A nanobody against a VOC family protein, one variant at a time

The starting design was a 122-residue nanobody modelled against a VOC family protein from an Acidimicrobiia bacterium. All structures and binding effects described here were computed, and none was tested by experiment.

Target sequence: MAVDHTGVMFTSEDTVEILSCMEDLAVRGDGRGWLNLLPWVEDEDRPPTSPLGRMFSARGPEIPQATWVPQHRRGRSTVRATIGISHPTGRFAVRRLAENGVHVPQAWTVRQDHVRRGLVFELPDGVGAAEVLRFLMAATEVLSGVATDGRWVADIAVQRGSRRG

Starting nanobody: QVQLQESGGGLVQAGDSLRLSCTTSGSISNILLNGWFRQAPGEEREFGASIFTSGNIAYADSVKGRFTISRDNAKNTVYLQMNSLKAEDTAVYYCAARVGSDSPGSAALTYWGQGTQVTVSS

Folding the sequences together gives this model.
Amino acid sequence: MAVDHTGVMFTSEDTVEILSCMEDLAVRGDGRGWLNLLPWVEDEDRPPTSPLGRMFSARGPEIPQATWVPQHRRGRSTVRATIGISHPTGRFAVRRLAENGVHVPQAWTVRQDHVRRGLVFELPDGVGAAEVLRFLMAATEVLSGVATDGRWVADIAVQRGSRRG
Amino acid sequence: QVQLQESGGGLVQAGDSLRLSCTTSGSISNILLNGWFRQAPGEEREFGASIFTSGNIAYADSVKGRFTISRDNAKNTVYLQMNSLKAEDTAVYYCAARVGSDSPGSAALTYWGQGTQVTVSS
């Protein structure tokens, strides 16, 4: 299955383009789209990574990566949207978010808060793209191992694989 | 799997212009952005310029105004036009592509070309 990718750079002060992209992903409903989001980091600020260092790491990546898989249908069932964040800050990330003023909504289910694999949430029906994006940016800034400056890189991915039947 | 091949490097005088090319092949639909990086002897590799598939462009401060990145999608080629070259621009220039993964949450990978030498003499 081929996956088409669109790379988008945006800032915390100008989210119109990325929100439009997220809304387009959400209306697909076919389970073939997702967003990956990470802060833009200049190469001189990028932490070095070696195969050996990666093998011995007890934590997630210094530059965090957030993921959103929109709600979609699978046959007659609805699959709820999910959010994931890989990050270097270790266990108890939900508490760390709260201590920094980033509160996970009560209706969201925490599926994972792992020292290395990071955070996973399941979202209830009807959470819009703007709320998702606000949460992802705020949480990613709190959980970042590197300085951030409000610039973001997004990977808008859409899986293609079917020819017209 | 993306393969990158740089060309266009060489020896020039300060003040000259030079255009680097980077031809990509393989799974090119997966590319999120292309970039040019450079590495002087004894230095770490540094960012120069990037172009996103959306059309967004970013430059390092050291090259802003002098270098221009562009893309020809028909030729699968990314260019770096370097004007007003200085001795400080001497480096091996690397083309890079950041490629999205085929599944949610997986890390993107960066592929690098072999590099092309640019030498600017005073």

Numbering runs sequentially along each chain, without an antibody scheme. The nanobody's CDR1 lay against target strand residues His5, Gly7 and Asp155, while CDR2 covered the target's Gly7 to Met9, Trp40 and Val153. In CDR3, Pro104 rested on target Trp34 and Val69, and the backbone just beyond it hydrogen-bonded to target Gln65. The framework took part too, with Phe37 against target Asp43 and Phe47 against target Trp40. Every swap was made in the nanobody, and each variant was built on and compared with the incumbent, the best design so far.

Gly100→Glu was predicted to diminish binding. This CDR3 glycine had only grazed target His5 and Asp155, and with glutamate the nanobody could not be placed reliably. An acid near target Asp155 may have been repelled, though losing glycine's small size and flexibility could have been enough.

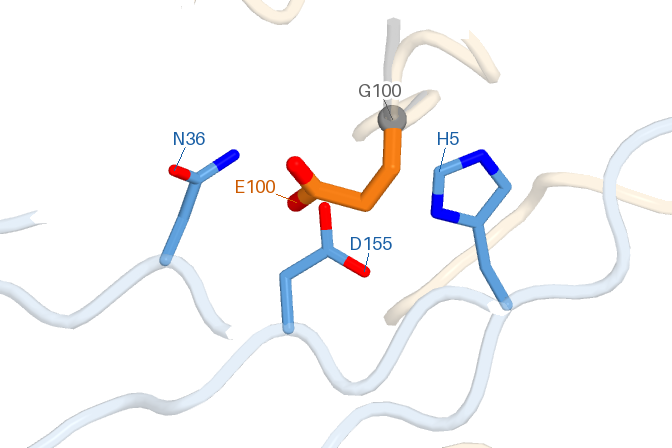
Gly100→Glu laid onto the incumbent's pose near target His5, Asn36 and Asp155, with the old residue gray, the new one orange and target residues blue. Dashes in these pictures mark polar contacts in a single prediction; the discussion ignores those that don't recur across predictions.

Gly100→Pro gave a poorer predicted binder. The light contact with target His5 and Asp155 again gave way to an uncertain placement. Proline carries no charge but restricts the backbone, which suggested that the loop needed a shape open to glycine.

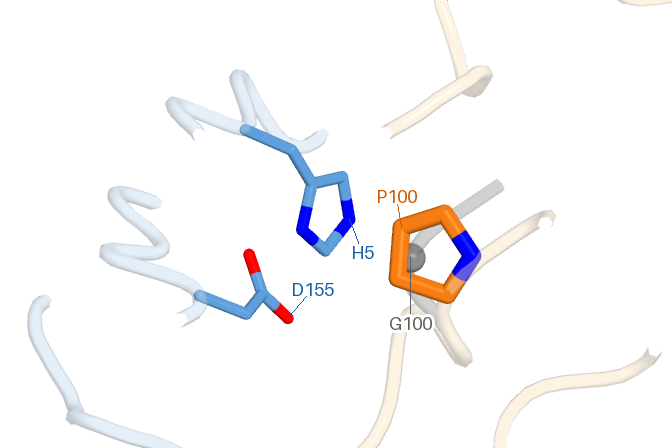
Gly100→Pro beside target His5 and Asp155.

Phe52→Lys, in CDR2, was expected to reduce affinity. The ring had lain on a largely nonpolar target patch of Gly7, Val8, Met9, Trp40 and Val153, and the lysine variant found no dependable pose. A flexible, charged side chain was probably a poor substitute on that surface.

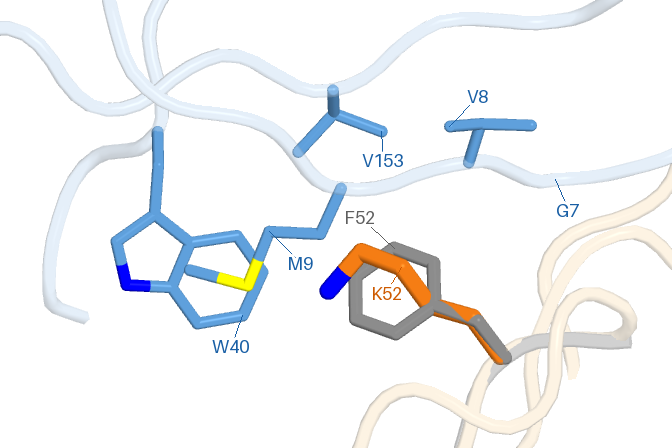
Phe52→Lys laid onto the incumbent's pose, with target Gly7, Val8, Met9, Trp40 and Val153.

Ser54→Gly, also in CDR2, was predicted to boost binding greatly, and this variant became the incumbent. Serine had hydrogen-bonded to the backbone of target Gly7 and leaned on target Val8. Glycine kept no consistent contact, and the nanobody shifted on the target. Lost contacts alone could not explain the gain, but removing the side chain may have let the whole binder settle into a better position.

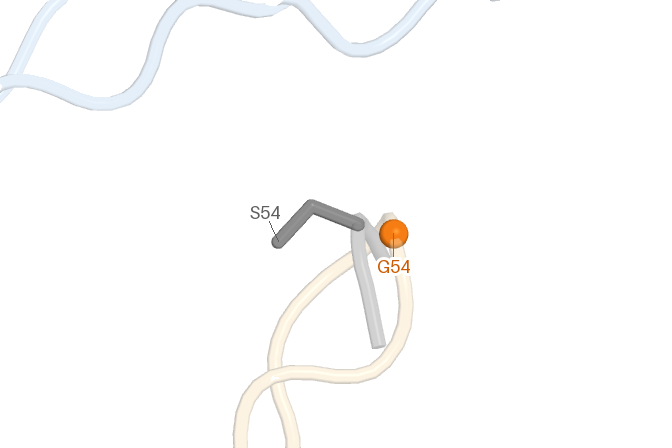
Ser54→Gly with the old binder laid onto the new pose and no target residue near enough to draw.

Ser29→Leu + Gly100→Tyr + Thr110→Tyr made a much poorer predicted binder. In CDR1, Ser29 had rested on target Val3 and made a backbone hydrogen bond to target His5, whereas leucine only brushed them. In CDR3, Tyr100 replaced glycine's faint contacts with packing against target Asn36 and Asp155 and a hydrogen bond to the latter. Tyr110 just reached target Met55, where threonine had had no regular partner. New contacts thus did not guarantee a better design, and no single swap could be blamed.

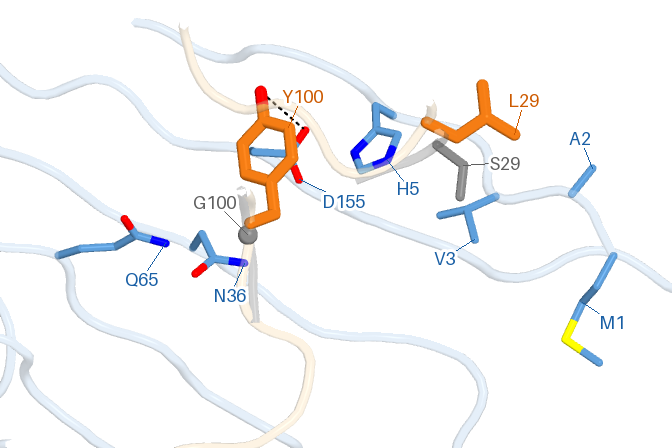
Gly100→Tyr and Ser29→Leu with target residues including Val3, His5, Asn36 and Asp155.

Leu33→Ala, in CDR1, was expected to reduce affinity sharply. Neither side chain held a lasting contact with the target, so direct contacts did not explain the result. The pose moved, however, which hinted that bulk here supported the shape of the binding loops.

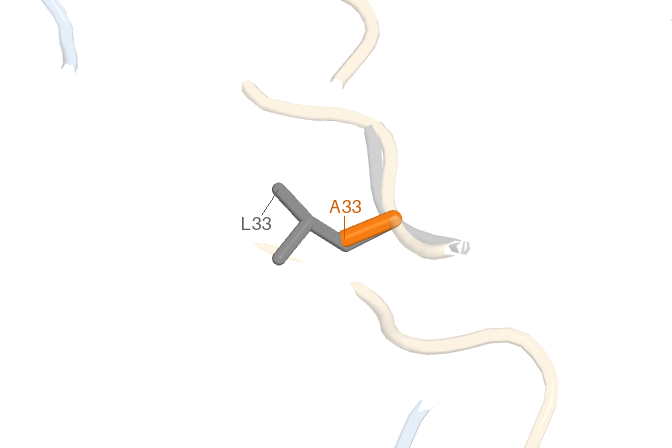
Leu33→Ala with the old binder laid onto the new pose and no target residue within drawing range.

Leu32→Phe + Gly100→Lys + Ser106→Asn was predicted to diminish binding severely, and no reliable complex emerged. Leu32 in CDR1 had fitted against target Asn36 and Asp155. In CDR3, Gly100 had skimmed target Asn36 and Gln65, and Ser106 target Ser86 and Arg117. Enlarging two residues beside target Asn36 may have crowded that spot, although the swaps were not separated.

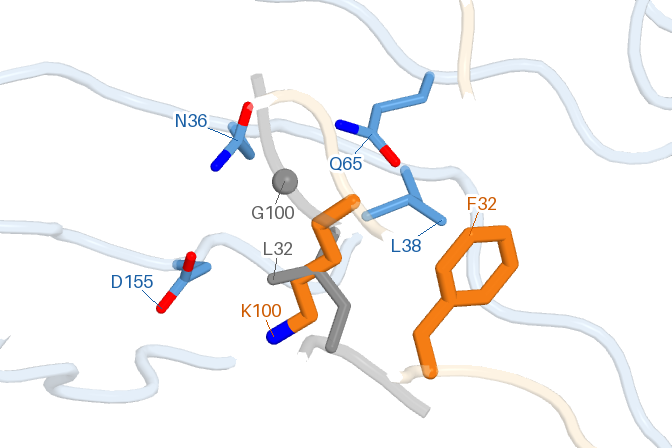
Leu32→Phe and Gly100→Lys near target Asn36, Leu38, Gln65 and Asp155.

Leu33→Tyr + Ser103→Arg + Ala107→Arg yielded a better predicted binder, and all three swaps joined Gly54 in the incumbent. Leu33 and Ser103 had lacked steady partners, but Tyr33 now lay against target Leu38, and Arg103 in CDR3 grazed target Thr67 and Val69. Where Ala107 had scarcely reached target Arg116 and Arg117, Arg107 packed along both and hydrogen-bonded to target Ser57 and the backbone of target Arg59. The pose shifted, and the nanobody's Ala108 gained packing on target Gln65 and a backbone hydrogen bond to target Ser86. Arginine's reach and hydrogen bonding may have offset the like charge of target Arg116, but the credit belonged to the set.

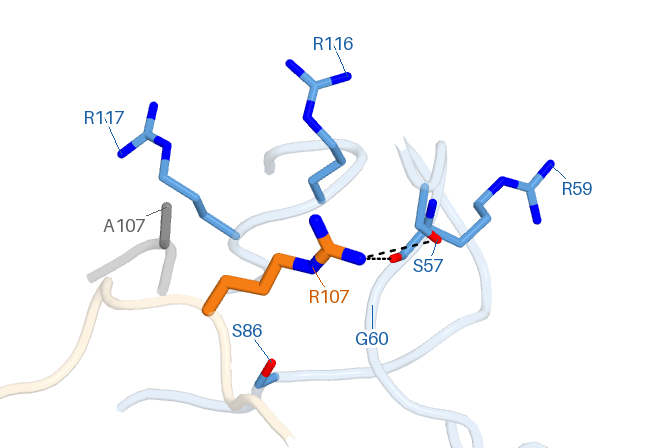
Ala107→Arg among target Ser57, Arg59, Gly60, Ser86, Arg116 and Arg117.

Gly105→Pro, in CDR3, was expected to reduce affinity. Glycine had lightly touched target Gln112, Arg117 and Val120, while proline settled on target Thr67 in an altered pose. CDR1 changed partners as well: Leu32 left target Asn36 and Gln65 for His5 and Gly7, and Tyr33 left target Leu38 for Trp40. Stiffening one loop apparently displaced another from its preferred seat.

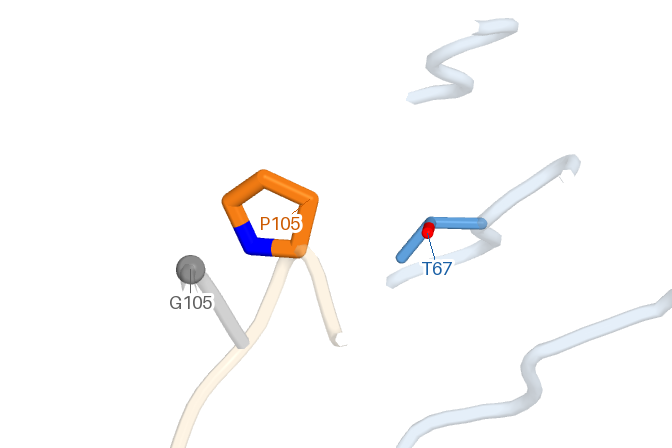
Gly105→Pro beside target Thr67, with the old binder laid onto the new pose.

With Asn30→Gln + Leu32→Gln + Arg107→Asp, the nanobody was a far poorer predicted binder, and its placement became uncertain. Asn30 in CDR1 had contacted target His5, and Leu32 target Asn36, Gln65 and Asp155. Aspartate might seem a natural partner for target Arg116 and Arg117, but it is short and cannot donate hydrogen bonds as arginine does. That loss, the CDR1 changes, or both could have been responsible.

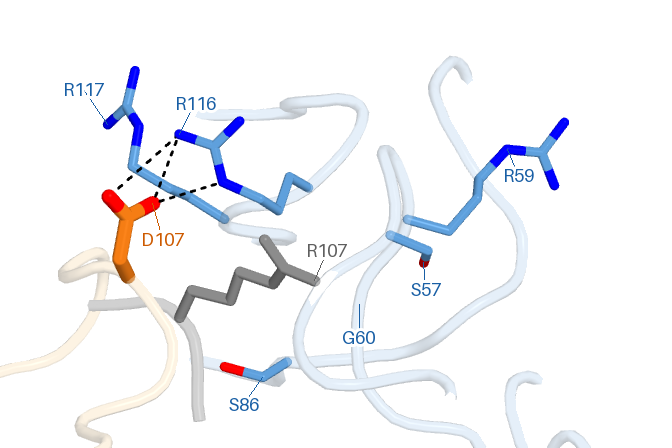
Arg107→Asp among target Ser57, Arg59, Gly60, Ser86, Arg116 and Arg117.

Ser101→Thr + Arg103→Ile + Pro104→Lys, all in CDR3, was predicted to diminish binding greatly, leaving no trustworthy pose. Ser101 had made backbone hydrogen bonds to target Trp34 and Asn36, and Arg103 had only glancing contacts. Pro104 had nestled among target Thr67, Val69, Thr82, Ile83 and Val120. Putting lysine into that uncharged patch was a plausible cause, though the two beta-branched replacements might also have distorted the loop.

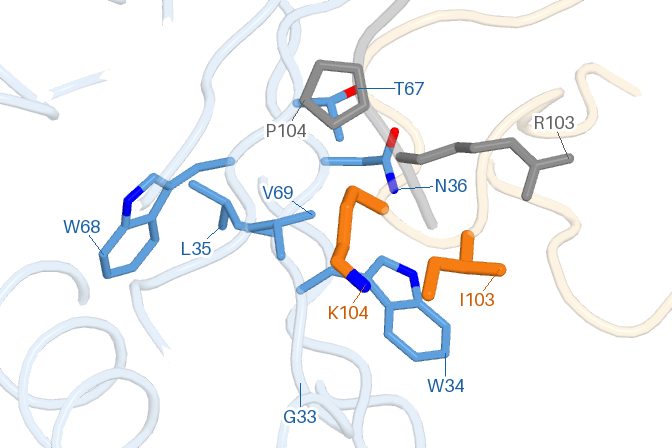
Pro104→Lys and Arg103→Ile laid onto the incumbent's pose, with target residues including Trp34, Asn36, Thr67 and Val69.

Asp102→Asn left predicted binding essentially unchanged and was not kept. Both versions of this CDR3 residue lay against target Trp34, suggesting that the contact did not require a charge. Elsewhere, the nanobody's Arg98 gained contact with target Leu38 as Tyr33 lost it, and Pro104 parted from target Val120.

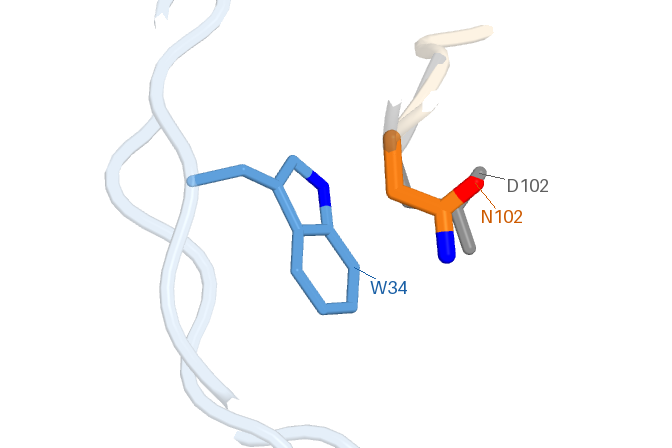
Asp102→Asn beside target Trp34.

Gly100→Leu was expected to reduce affinity steeply. Glycine had sat just within reach of target Asn36 and Gln65, and the leucine variant could not be positioned with confidence. Acidic, cyclic and now aliphatic replacements had each fared worse as single swaps, so the likeliest requirement was glycine's compactness or backbone freedom.

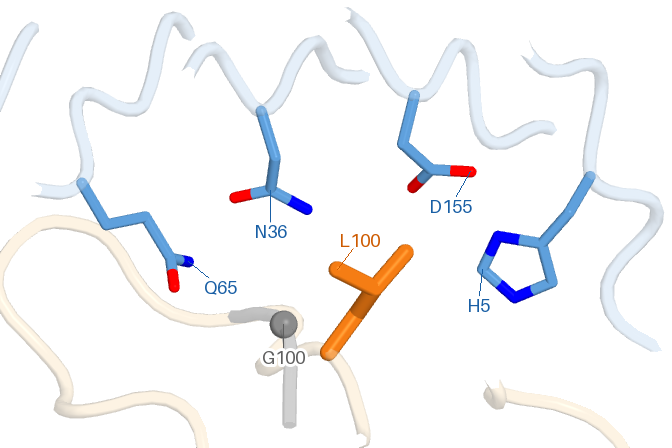
Gly100→Leu near target His5, Asn36, Gln65 and Asp155.

Ser29→Met + Ser101→Trp + Asp102→Leu produced a much poorer predicted binder with no well-defined pose. Ser29 had by then only skimmed target His5, but Ser101 had hydrogen-bonded through the backbone to target Trp34 and Asn36, and Asp102 had rested on that same tryptophan. A bulky indole at 101 may have prevented the close backbone approach, although its effect was not isolated.

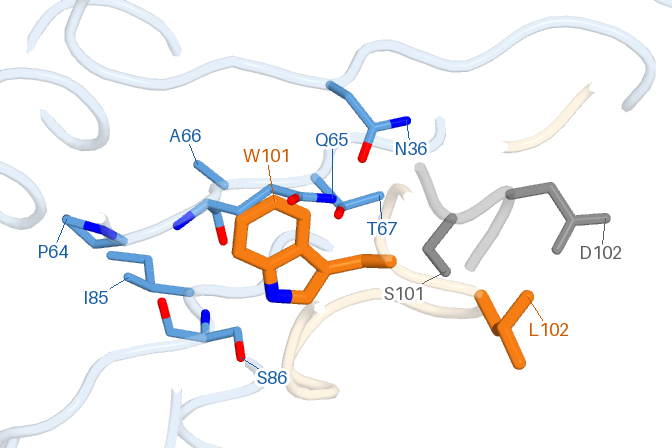
Ser101→Trp and Asp102→Leu laid onto the incumbent's pose, with target residues including Asn36, Gln65, Thr67 and Ser86.

Asp102→Glu was expected to enhance affinity and was carried into the incumbent. Glutamate lay on target Trp34 as aspartate had, so the contact differences were elsewhere. The nanobody's Pro104 exchanged target Val69 for Gly84, and framework Trp112 gained packing against target Glu44. With the charge unchanged, the extra methylene may have allowed the loop and framework to seat more comfortably.

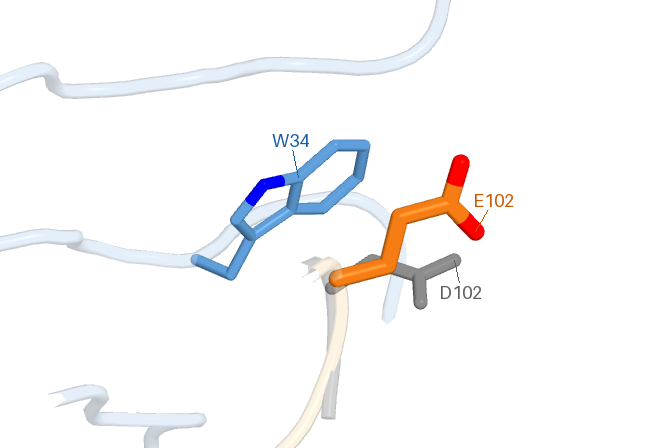
Asp102→Glu beside target Trp34.

Phe52→His was predicted to diminish binding. Phenylalanine had spanned target Trp40 and Val153, whereas histidine kept only Val153, and the nanobody's Ala108 lost contact with target Pro61. Together with the lysine variant, this suggested that the patch preferred a large nonpolar ring to a polar side chain, even an aromatic one.

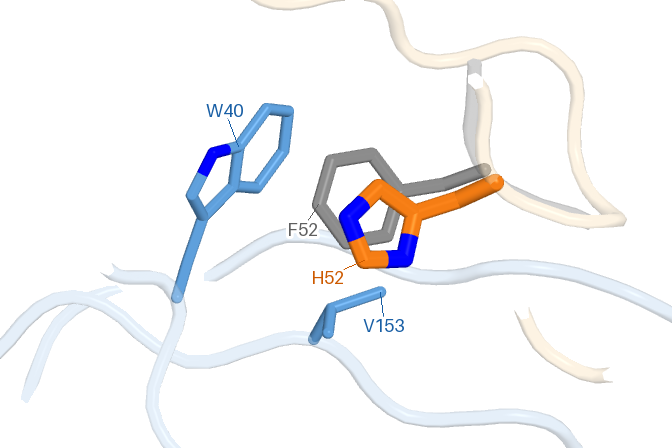
Phe52→His with target Trp40 and Val153.

Leu32→Tyr + Arg98→Lys + Ala108→Val gave a far poorer predicted binder. In CDR3, Arg98 had formed a salt bridge with target Asp45, lain against target Leu38, and hydrogen-bonded to target Gln65 and the backbone of target Ile63. Lysine retained only the salt bridge. Val108 touched target Gln65 and Ser86 but lacked alanine's backbone hydrogen bond to Ser86 and its contact with target Pro61. Tyr32 traded target Asn36 for Leu38 and added a hydrogen bond to target Gln65, while the nanobody's Ser101 lost its bond to target Trp34. Losing arginine's branched hydrogen-bonding group probably contributed, but any of the swaps could have mattered.

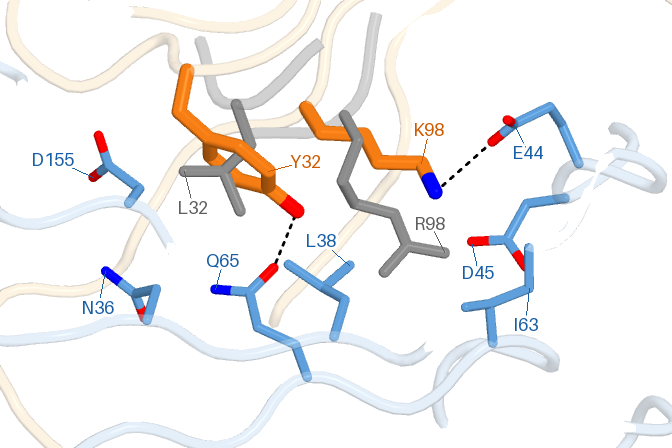
Leu32→Tyr and Arg98→Lys with target residues including Asn36, Leu38, Asp45, Ile63 and Gln65.

The best design overall carried Leu33→Tyr + Ser54→Gly + Asp102→Glu + Ser103→Arg + Ala107→Arg. It was a far better predicted binder than the start, with a confidently modelled interface.

Final nanobody: QVQLQESGGGLVQAGDSLRLSCTTSGSISNILYNGWFRQAPGEEREFGASIFTGGNIAYADSVKGRFTISRDNAKNTVYLQMNSLKAEDTAVYYCAARVGSERPGSRALTYWGQGTQVTVSS

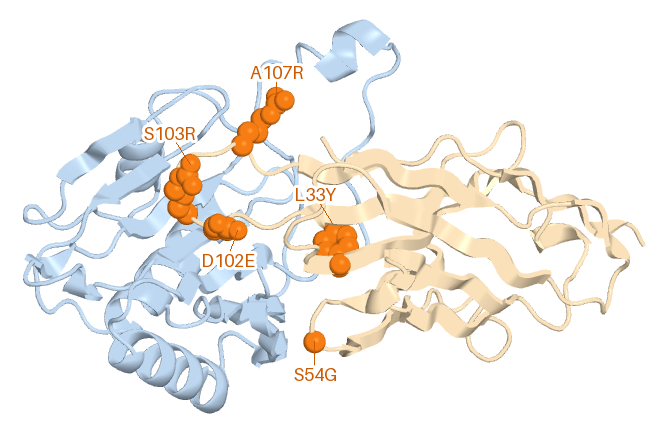
The whole final complex, with the target pale blue, the nanobody pale orange and side chains that differ from the start as orange spheres.

The predictions favored a binder whose CDR3 lay closely along the target's strands. That meant arginine at 98 to link target Asp45, Ile63 and Gln65, small residues at 101 and 108 where backbone hydrogen bonds formed, and proline at 104 in the uncharged patch around target Ile83 and Val120. Arginine at 107 reached the target loop around Arg59. These preferences rested on contacts and combined swaps, whereas single swaps supported glutamate at 102 beside target Trp34, phenylalanine at 52 across target Trp40 and Val153, and glycine at 54, 100 and 105. The nanobody's Leu32 and a bulky residue at 33 accompanied this arrangement, and its framework Phe37, Arg45, Phe47 and Trp112 covered the acidic target loop from Glu42 to Pro47.

The predictions disfavored replacing the glycine at 100, stiffening 105, trimming 33 to alanine and making 52 polar, along with the combinations tried that disturbed 32, 98, 101, 104 or the arginine at 107. Several of the most sensitive positions hardly touched the target, suggesting that it rewarded the shape of the binder's loops as well as their contacts.